# Mutating a helical minibinder against molybdenum cofactor biosynthesis protein B

The target was molybdenum cofactor biosynthesis protein B, possibly just one domain of the full protein. The binding site was a largely helical surface with a hydrophobic middle and polar and charged residues around it. All the structures and binding outcomes described here were computed, and none was measured.

Target sequence: MKPDHVQPMTVSGAVITVSSSRTRETDTTGDTIKTLLEDAGIAITYYTIVPDRIETIRSEVIRALDQASCIVLNGGTGLTHDDCTIEAVTPLLDKQIDGFGELFRMMSFSEISSAAMLSRAVAGISGGKAIFCIPGSTGAAKLATSALIIPEIRHILTHANK

Starting binder, 69 residues: GKKKLSLAQFKMLAREFFNILDAAEEEDDEEIEERLENVREILKGAGAPDEFVERFIEMIERVVERYRQ

Computed backbone of the complex, before any changes:
């Protein structure tokens, strides 16, 4: 009988950048996320840049789910008409991790502002794999990846596969 | 200077949050209460205002209620 604590497991990562303007040469945020995951022992098995379109985002998430267990989308999470990442991903989730967005927005309680309220983040489970939608700014993505995703991914996946 | 959670304090909070989700799945109300107190202690130790602490606890309690349905 194995303990109920986090199990050692191999985690593979996918990074999907949602942007209609970034290229592989200019995707500083995607590069930062990839480097952080790799430094934490999470091999990157899929990386792509997709435009801000629901159908295209959803198609690439489905492809990433076939290749990785930790899928990180950055960009397209605001409240403008073009921001549709969360709307594209949410129907794919079996279960949302309620509170992830609030936890993300409160990373610095002394800096909570109206601009922070415009930032959205979602995390959830699909077929035993984890999907994270985070903002496209490099600072926010770096913090979410290093402080939330990396430290907790094995815990999350252990529970998703019970 | 302004007060904010250190990266280490934030990681501790995230760990408590996910452990509370585990306890909620197992209906372990005593563990939930103990871990909510840990969250309060971490936030107060970091200098968080009382209003922030209570809003954060209320968020966690809303999440726990979803597991009971």
């Amino acid at each position: 009988m194995k303990p109920d604590h986090v199990q050692p497991m191999t985690v593979s990562g996918a990074v999907i950048t949602v942007s209609s303007s970034r290229t592989r040469e200019t995707d500083t945020t995607g590069d930062t996320i990839k480097t952080l995951l790799e430094d934490a022992g999470i091999a990157i098995t899929y990386y792509t840049i997709v435009p801000d379109r629901i159908e295209t985002i959803r198609s690439e998430v489905i492809r990433a789910l076939d290749q990785a267990s930790c899928i990180v989308l950055n960009g397209g999470t605001g409240l403008t008409h073009d921001d549709c990442t969360i709307e594209a991903v949410t129907p794919l989730l079996d279960k949302q991790i309620d509170g992830f967005g609030e936890l993300f927005r409160m990373m610095s309680f002394s800096e909570i502002s109206s601009a922070a309220m415009l930032s959205r983040a979602v995390a959830g489970i699909s077929g035993g794999k984890a999907i994270f939608c985070i903002p496209g700014s490099t600072g926010a993505a770096k913090l979410a990846t290093s402080a939330l995703i990396i430290p907790e991914i094995r815990h999350i996946l252990t529970h998703a596969n019970k | 200077g302004k007060k904010k959670l250190s990266l280490a304090q934030f990681k501790m909070l995230a760990r408590e949050f996910f452990n509370i989700l585990d306890a909620a799945e197992e209906e372990d109300d005593e563990e939930i209460e103990e871990r909510l107190e840990n969250v309060r202690e971490i936030l107060k130790g970091a200098g968080a205002p009382d209003e922030f602490v209570e809003r954060f606890i209320e968020m966690i309690e809303r999440v726990v209620e979803r597991y009971r349905q």

The binder faced the site mainly with helices 1 and 3, near the target's L103, M106, A147 and L148. The target's D98, F109, E152, H155 and H159 lay around that patch. Each new design was made from the best design so far and compared with it.

## D22N

With D22N, predicted affinity stayed about the same. On helix 1, D22 had hydrogen-bonded to the target's H155 and H159. The neutral asparagine kept the bond to H159 and rested against that residue, but lost H155. Elsewhere, the binder's K4 gained a salt bridge to target E111, and its F52 left target I112. A negative charge appeared dispensable at position 22, but the starting design was retained.

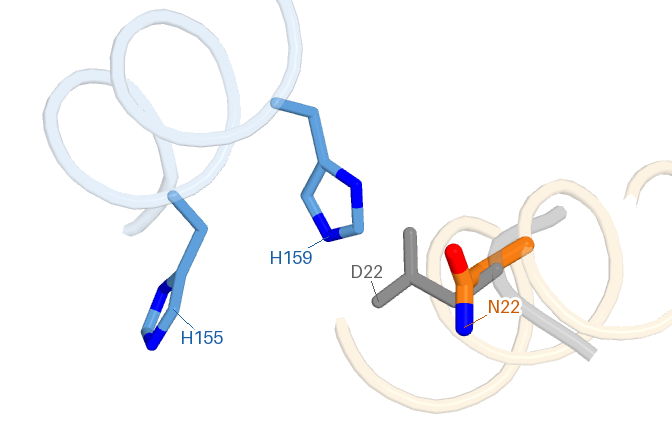
D22N beside target H155 and H159, with the old side chain in gray, the new one in orange and target residues in blue. Throughout, dashed lines are the polar contacts of just the one model drawn; a bond that most other predictions lack is treated as absent in the text.

## A14R

A14R was expected to hurt binding. The small alanine on helix 1 had only grazed the target's L103 and L148, and with arginine the complex could not be placed reliably. A long, charged side chain probably fitted poorly so close to these leucines. The mutation was dropped.

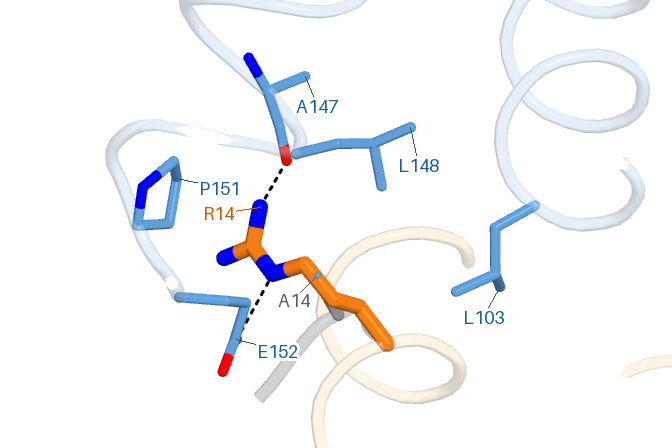
A14R with target L103, A147, L148, P151 and E152.

## R66Y

Predicted affinity fell with R66Y. Near the end of helix 3, R66 had lain against the target's D98 and formed a salt bridge with it. The tyrosine variant gave no dependable binding arrangement to inspect, but the loss of that charge pairing was a plausible cause. Arginine stayed.

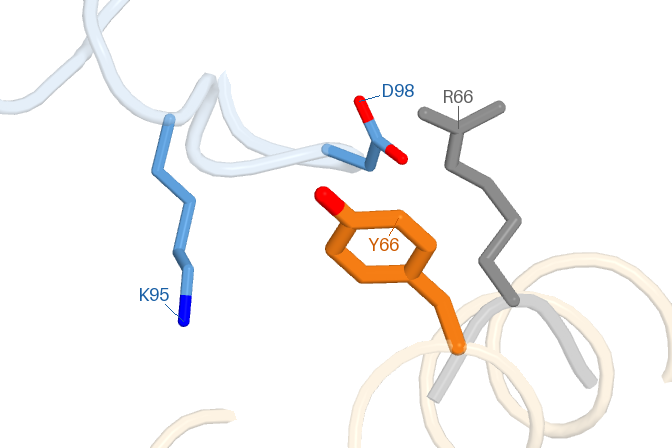
R66Y near target K95 and D98.

## F52Y

The modelled interface improved greatly with F52Y. On helix 3, F52 had packed against the target's M106, F109 and I112. Tyrosine kept the M106 and F109 contacts, gave up I112 and hydrogen-bonded to the backbone of M106. The binder's M59 also settled against M106. The added hydroxyl likely supplied a polar anchor while the ring preserved most of the packing. This became the best design so far.

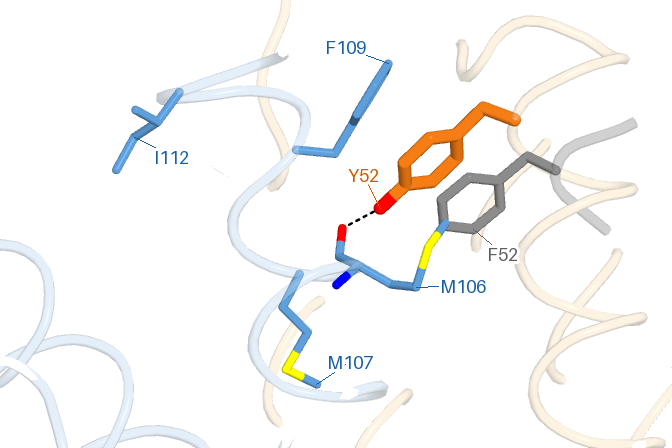
F52Y with target M106, M107, F109 and I112.

## L5H and L21K

Together, L5H and L21K left predicted affinity essentially unchanged. In the binder's N-terminal loop, L5 had by then only brushed target S110, whereas H5 made a hydrogen bond through its backbone to target E111. On helix 1, leucine and lysine at position 21 both stayed at the fringe of target I97 and D98. Neither original side chain had been closely engaged, which may explain the tolerance. The pair was not kept.

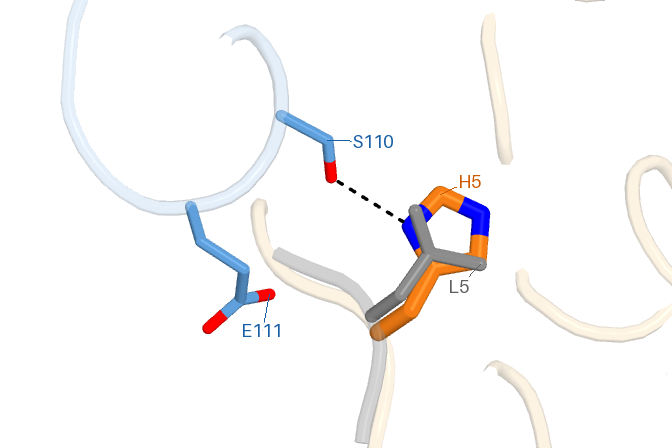
L5H beside target S110 and E111.

## F56I

F56I made the modelled interface deteriorate. F56, on helix 3, had spanned the target's L103 and M106, but isoleucine reached only M106. The binder's M59 lost its M106 contact too. New contacts from binder L13 to target M106, and from binder R15 to target P151 and E152, did not compensate. The shorter, branched side chain probably covered this hydrophobic patch less well than the ring, and F56 was retained.

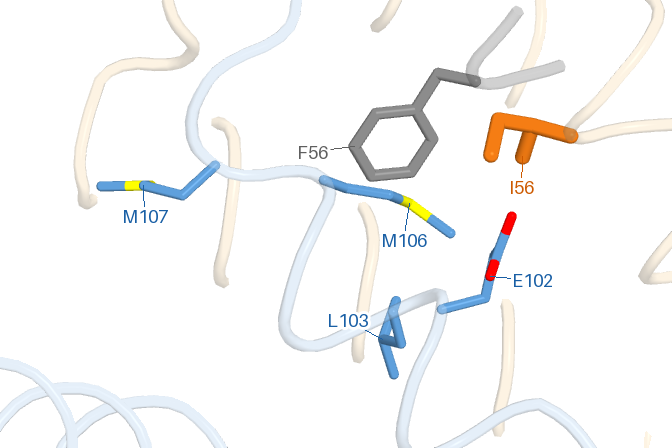
F56I with target E102, L103, M106 and M107.

## F10L

Predicted affinity rose with F10L. On helix 1, F10 had packed against target M107 and L143, while leucine touched only M107. Further along the helix, R15 gained a hydrogen bond to the backbone of target P151 and contact with E152. The smaller hydrophobic residue may have let the helix seat better, although the contacts did not settle this, since R15 had made the same gains with F56I. F10L was carried forward.

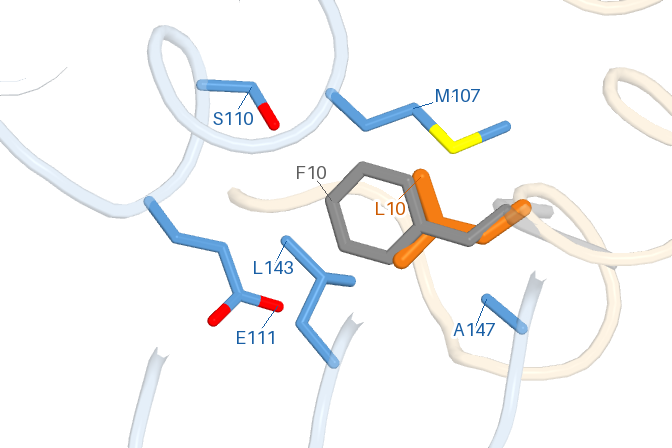
F10L with target M107, S110, E111, L143 and A147.

## F18K and R55E

Combining F18K with R55E sent predicted affinity down sharply. F18, on helix 1, had nestled against the target's I97, E152 and I156, while R55, on helix 3, had scarcely reached target M106. The variant had no trustworthy docked structure. Replacing a well-packed ring with a charge was the likelier cause, but the charge reversal at position 55 could not be excluded. Both mutations were discarded.

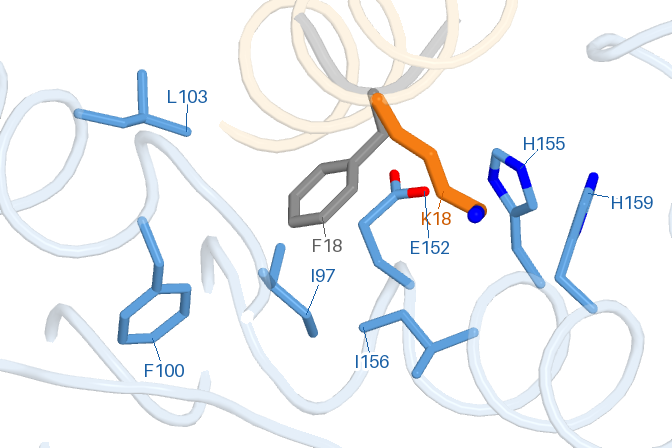
F18K, laid onto the earlier design's pose, with target I97, F100, L103, E152, H155, I156 and H159.

## A14T

The modelled interface improved with A14T. Alanine had sat close to the target's L103, M107, A147, L148 and E152 without engaging them firmly. Threonine hydrogen-bonded to the backbone of A147 and packed against L148 and E152. The binder's L10 gained contact with A147, while R15 lost its recent contacts with P151 and E152. The space seemed to suit a compact side chain with a hydroxyl and a methyl group, though not one as long as arginine. A14T joined the best design so far.

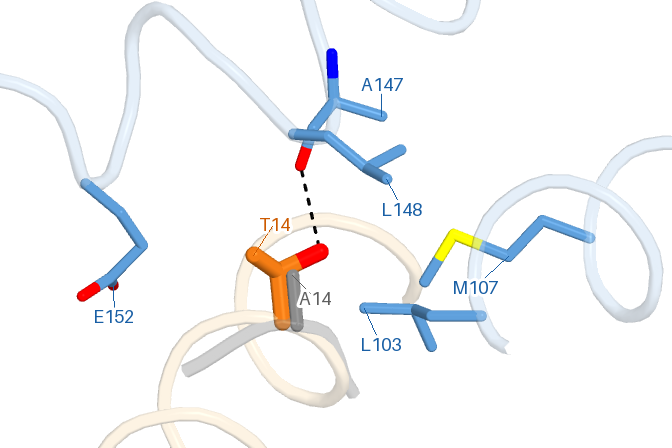
A14T with target L103, M107, A147, L148 and E152.

## R15H

R15H made no appreciable difference to predicted affinity. In this background, R15 on helix 1 only skimmed target E152, and histidine did likewise. There was apparently little interaction to lose, and arginine was left in place.

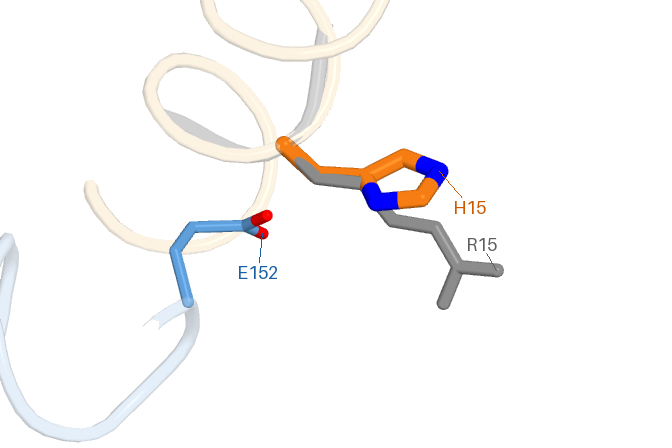
R15H beside target E152.

## Y52D

Y52D was expected to hurt binding severely. Y52 had hydrogen-bonded to the backbone of target M106 and packed against M106 and S110. Aspartate made no lasting contact with the target, and the binder's M59 came away from target L103 and M106. Short and charged, aspartate probably could neither cover the surface nor reach the backbone as tyrosine had. Y52 was kept.

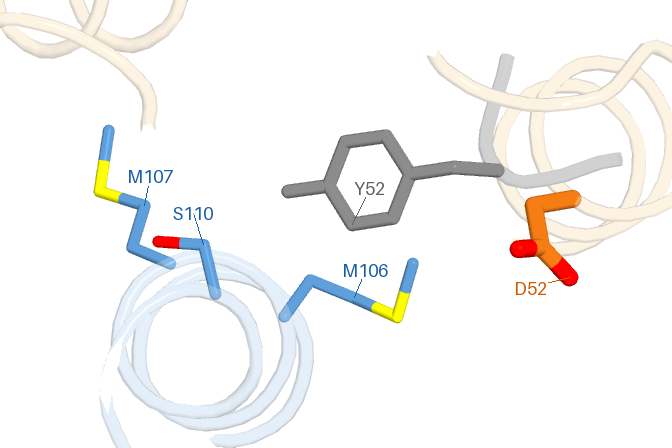
Y52D with target M106, M107 and S110.

## K2M and Y67K

Predicted affinity rose when K2M and Y67K were made together. In the N-terminal loop, K2 had had no consistent partner, whereas methionine lay against target S110. At the end of helix 3, Y67 had rested on target D98, which lysine barely reached. The new methionine packing or the extra positive charge near D98 might have helped, but neither mutation was tested alone. Both were carried forward.

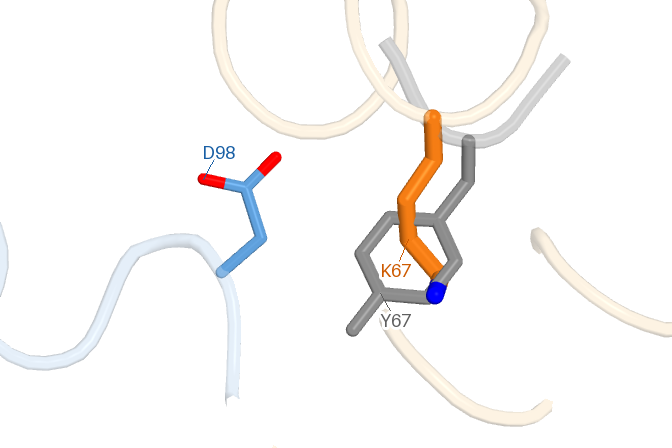
Y67K near target D98.

## K11Q

With K11Q, the modelled interface was about as good as before. On helix 1, K11 had leaned on target P151. Glutamine kept that contact and added a hydrogen bond to the backbone of target S146, while the binder's T14 traded contact with target E152 for L103. The extra bond brought no clear predicted benefit, perhaps because water competes for such bonds at the edge of a site. Lysine stayed.

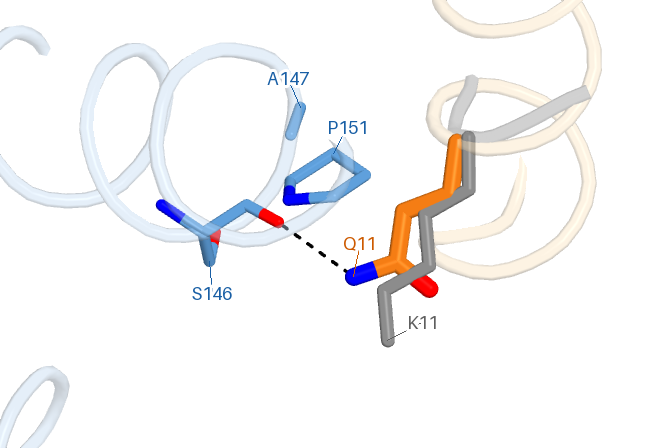
K11Q with target S146, A147 and P151.

## T14E and E26Q

The modelled interface deteriorated drastically with T14E and E26Q. T14 had bonded to the backbone of target A147 and packed against L148 and E152, whereas E26, further along helix 1, had made no persistent target contact. No reliable pose emerged. Glutamate probably crowded the space at position 14 and brought a negative charge near target E152. That reading agreed with A14R, although E26Q may have contributed. Neither mutation was kept.

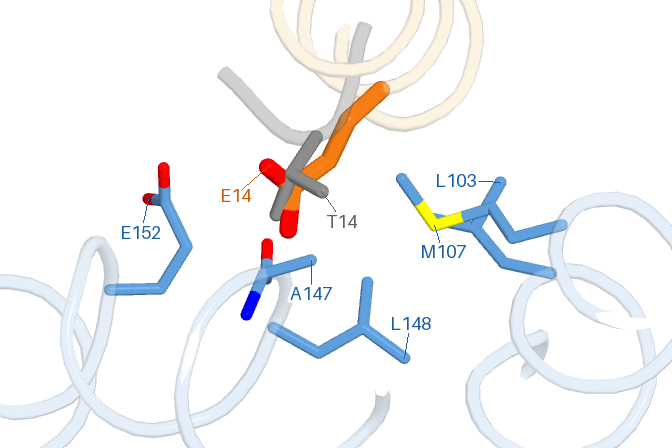
T14E with target L103, M107, A147, L148 and E152.

## K11Q and R15H

Predicted affinity held roughly steady when K11Q was paired with R15H. Q11 again kept lysine's contact with target P151 and bonded to the backbone of S146, and the binder's T14 again shifted from target E152 to L103. This time H15 hydrogen-bonded to E152, which arginine had only grazed. These added polar contacts seemed to count for little, and the best design so far was unchanged.

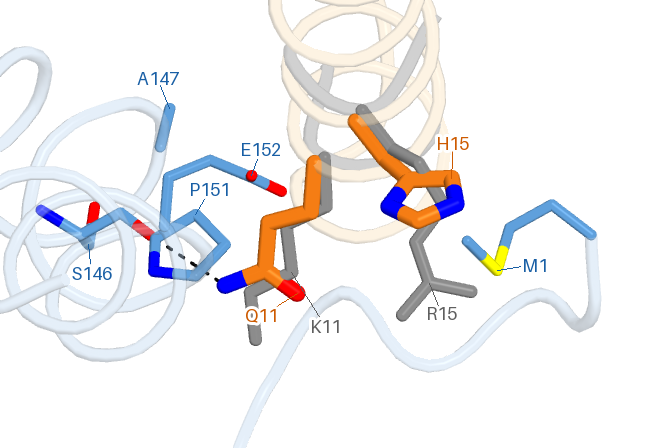
K11Q and R15H with target M1, S146, A147, P151 and E152.

## R15H

Made alone on the design carrying M2 and K67, R15H again had little effect on predicted affinity. Histidine, like arginine, hardly engaged target E152, so the bond seen alongside Q11 did not recur. The mutation was not adopted.

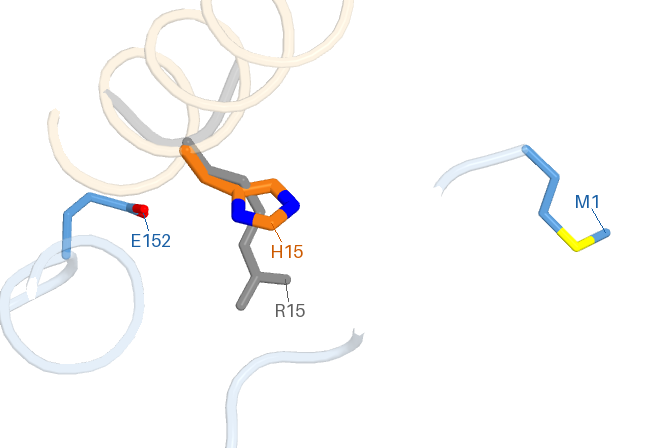
R15H with target M1 and E152.

## The resulting design

The best design overall carried K2M, F10L, A14T, F52Y and Y67K. Its predicted affinity was far above that of the starting binder, and its interface was modelled with confidence.

Final sequence: GMKKLSLAQLKMLTREFFNILDAAEEEDDEEIEERLENVREILKGAGAPDEYVERFIEMIERVVERKRQ

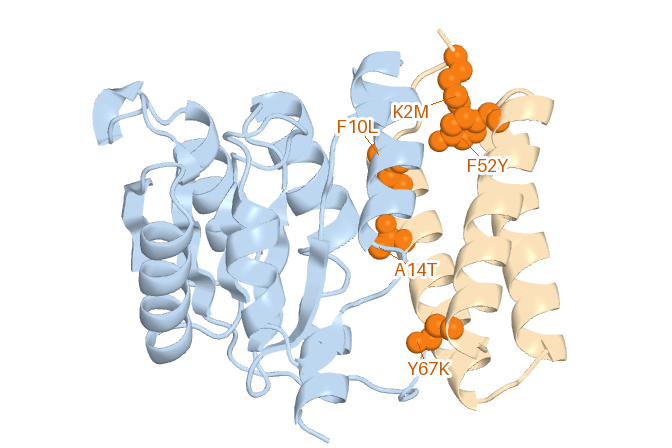
The whole final complex, with the target in pale blue, the binder in pale orange and side chains that differ from the start as orange spheres.

## What this target wants from a binder

The predictions favored hydrophobic cover over the middle of the site, anchored by hydroxyls that reached the target's backbone. Binder position 52 did best with tyrosine, which packed against target M106 and bonded to its backbone. Position 14 did best with threonine, bonded to the backbone of target A147. Phenylalanine was preferred to isoleucine at position 56, over target L103 and M106, but leucine was preferred to phenylalanine at position 10, beside target M107. The binder's F17, F18 and M59 completed the modelled hydrophobic face.

Around the edge, the predictions favored keeping binder R66, which ended up paired with target D98 and E102, and favored M2 and K67 as a pair. Position 22 accepted aspartate or asparagine beside target H159. The swaps tried at positions 5, 11, 15 and 21 changed little, even when they added hydrogen bonds.

The changes to avoid, according to the predictions, were long charged side chains at position 14, aspartate at 52, isoleucine at 56, tyrosine at 66 and probably lysine at 18. The evidence against E14 and K18 came only from paired mutations.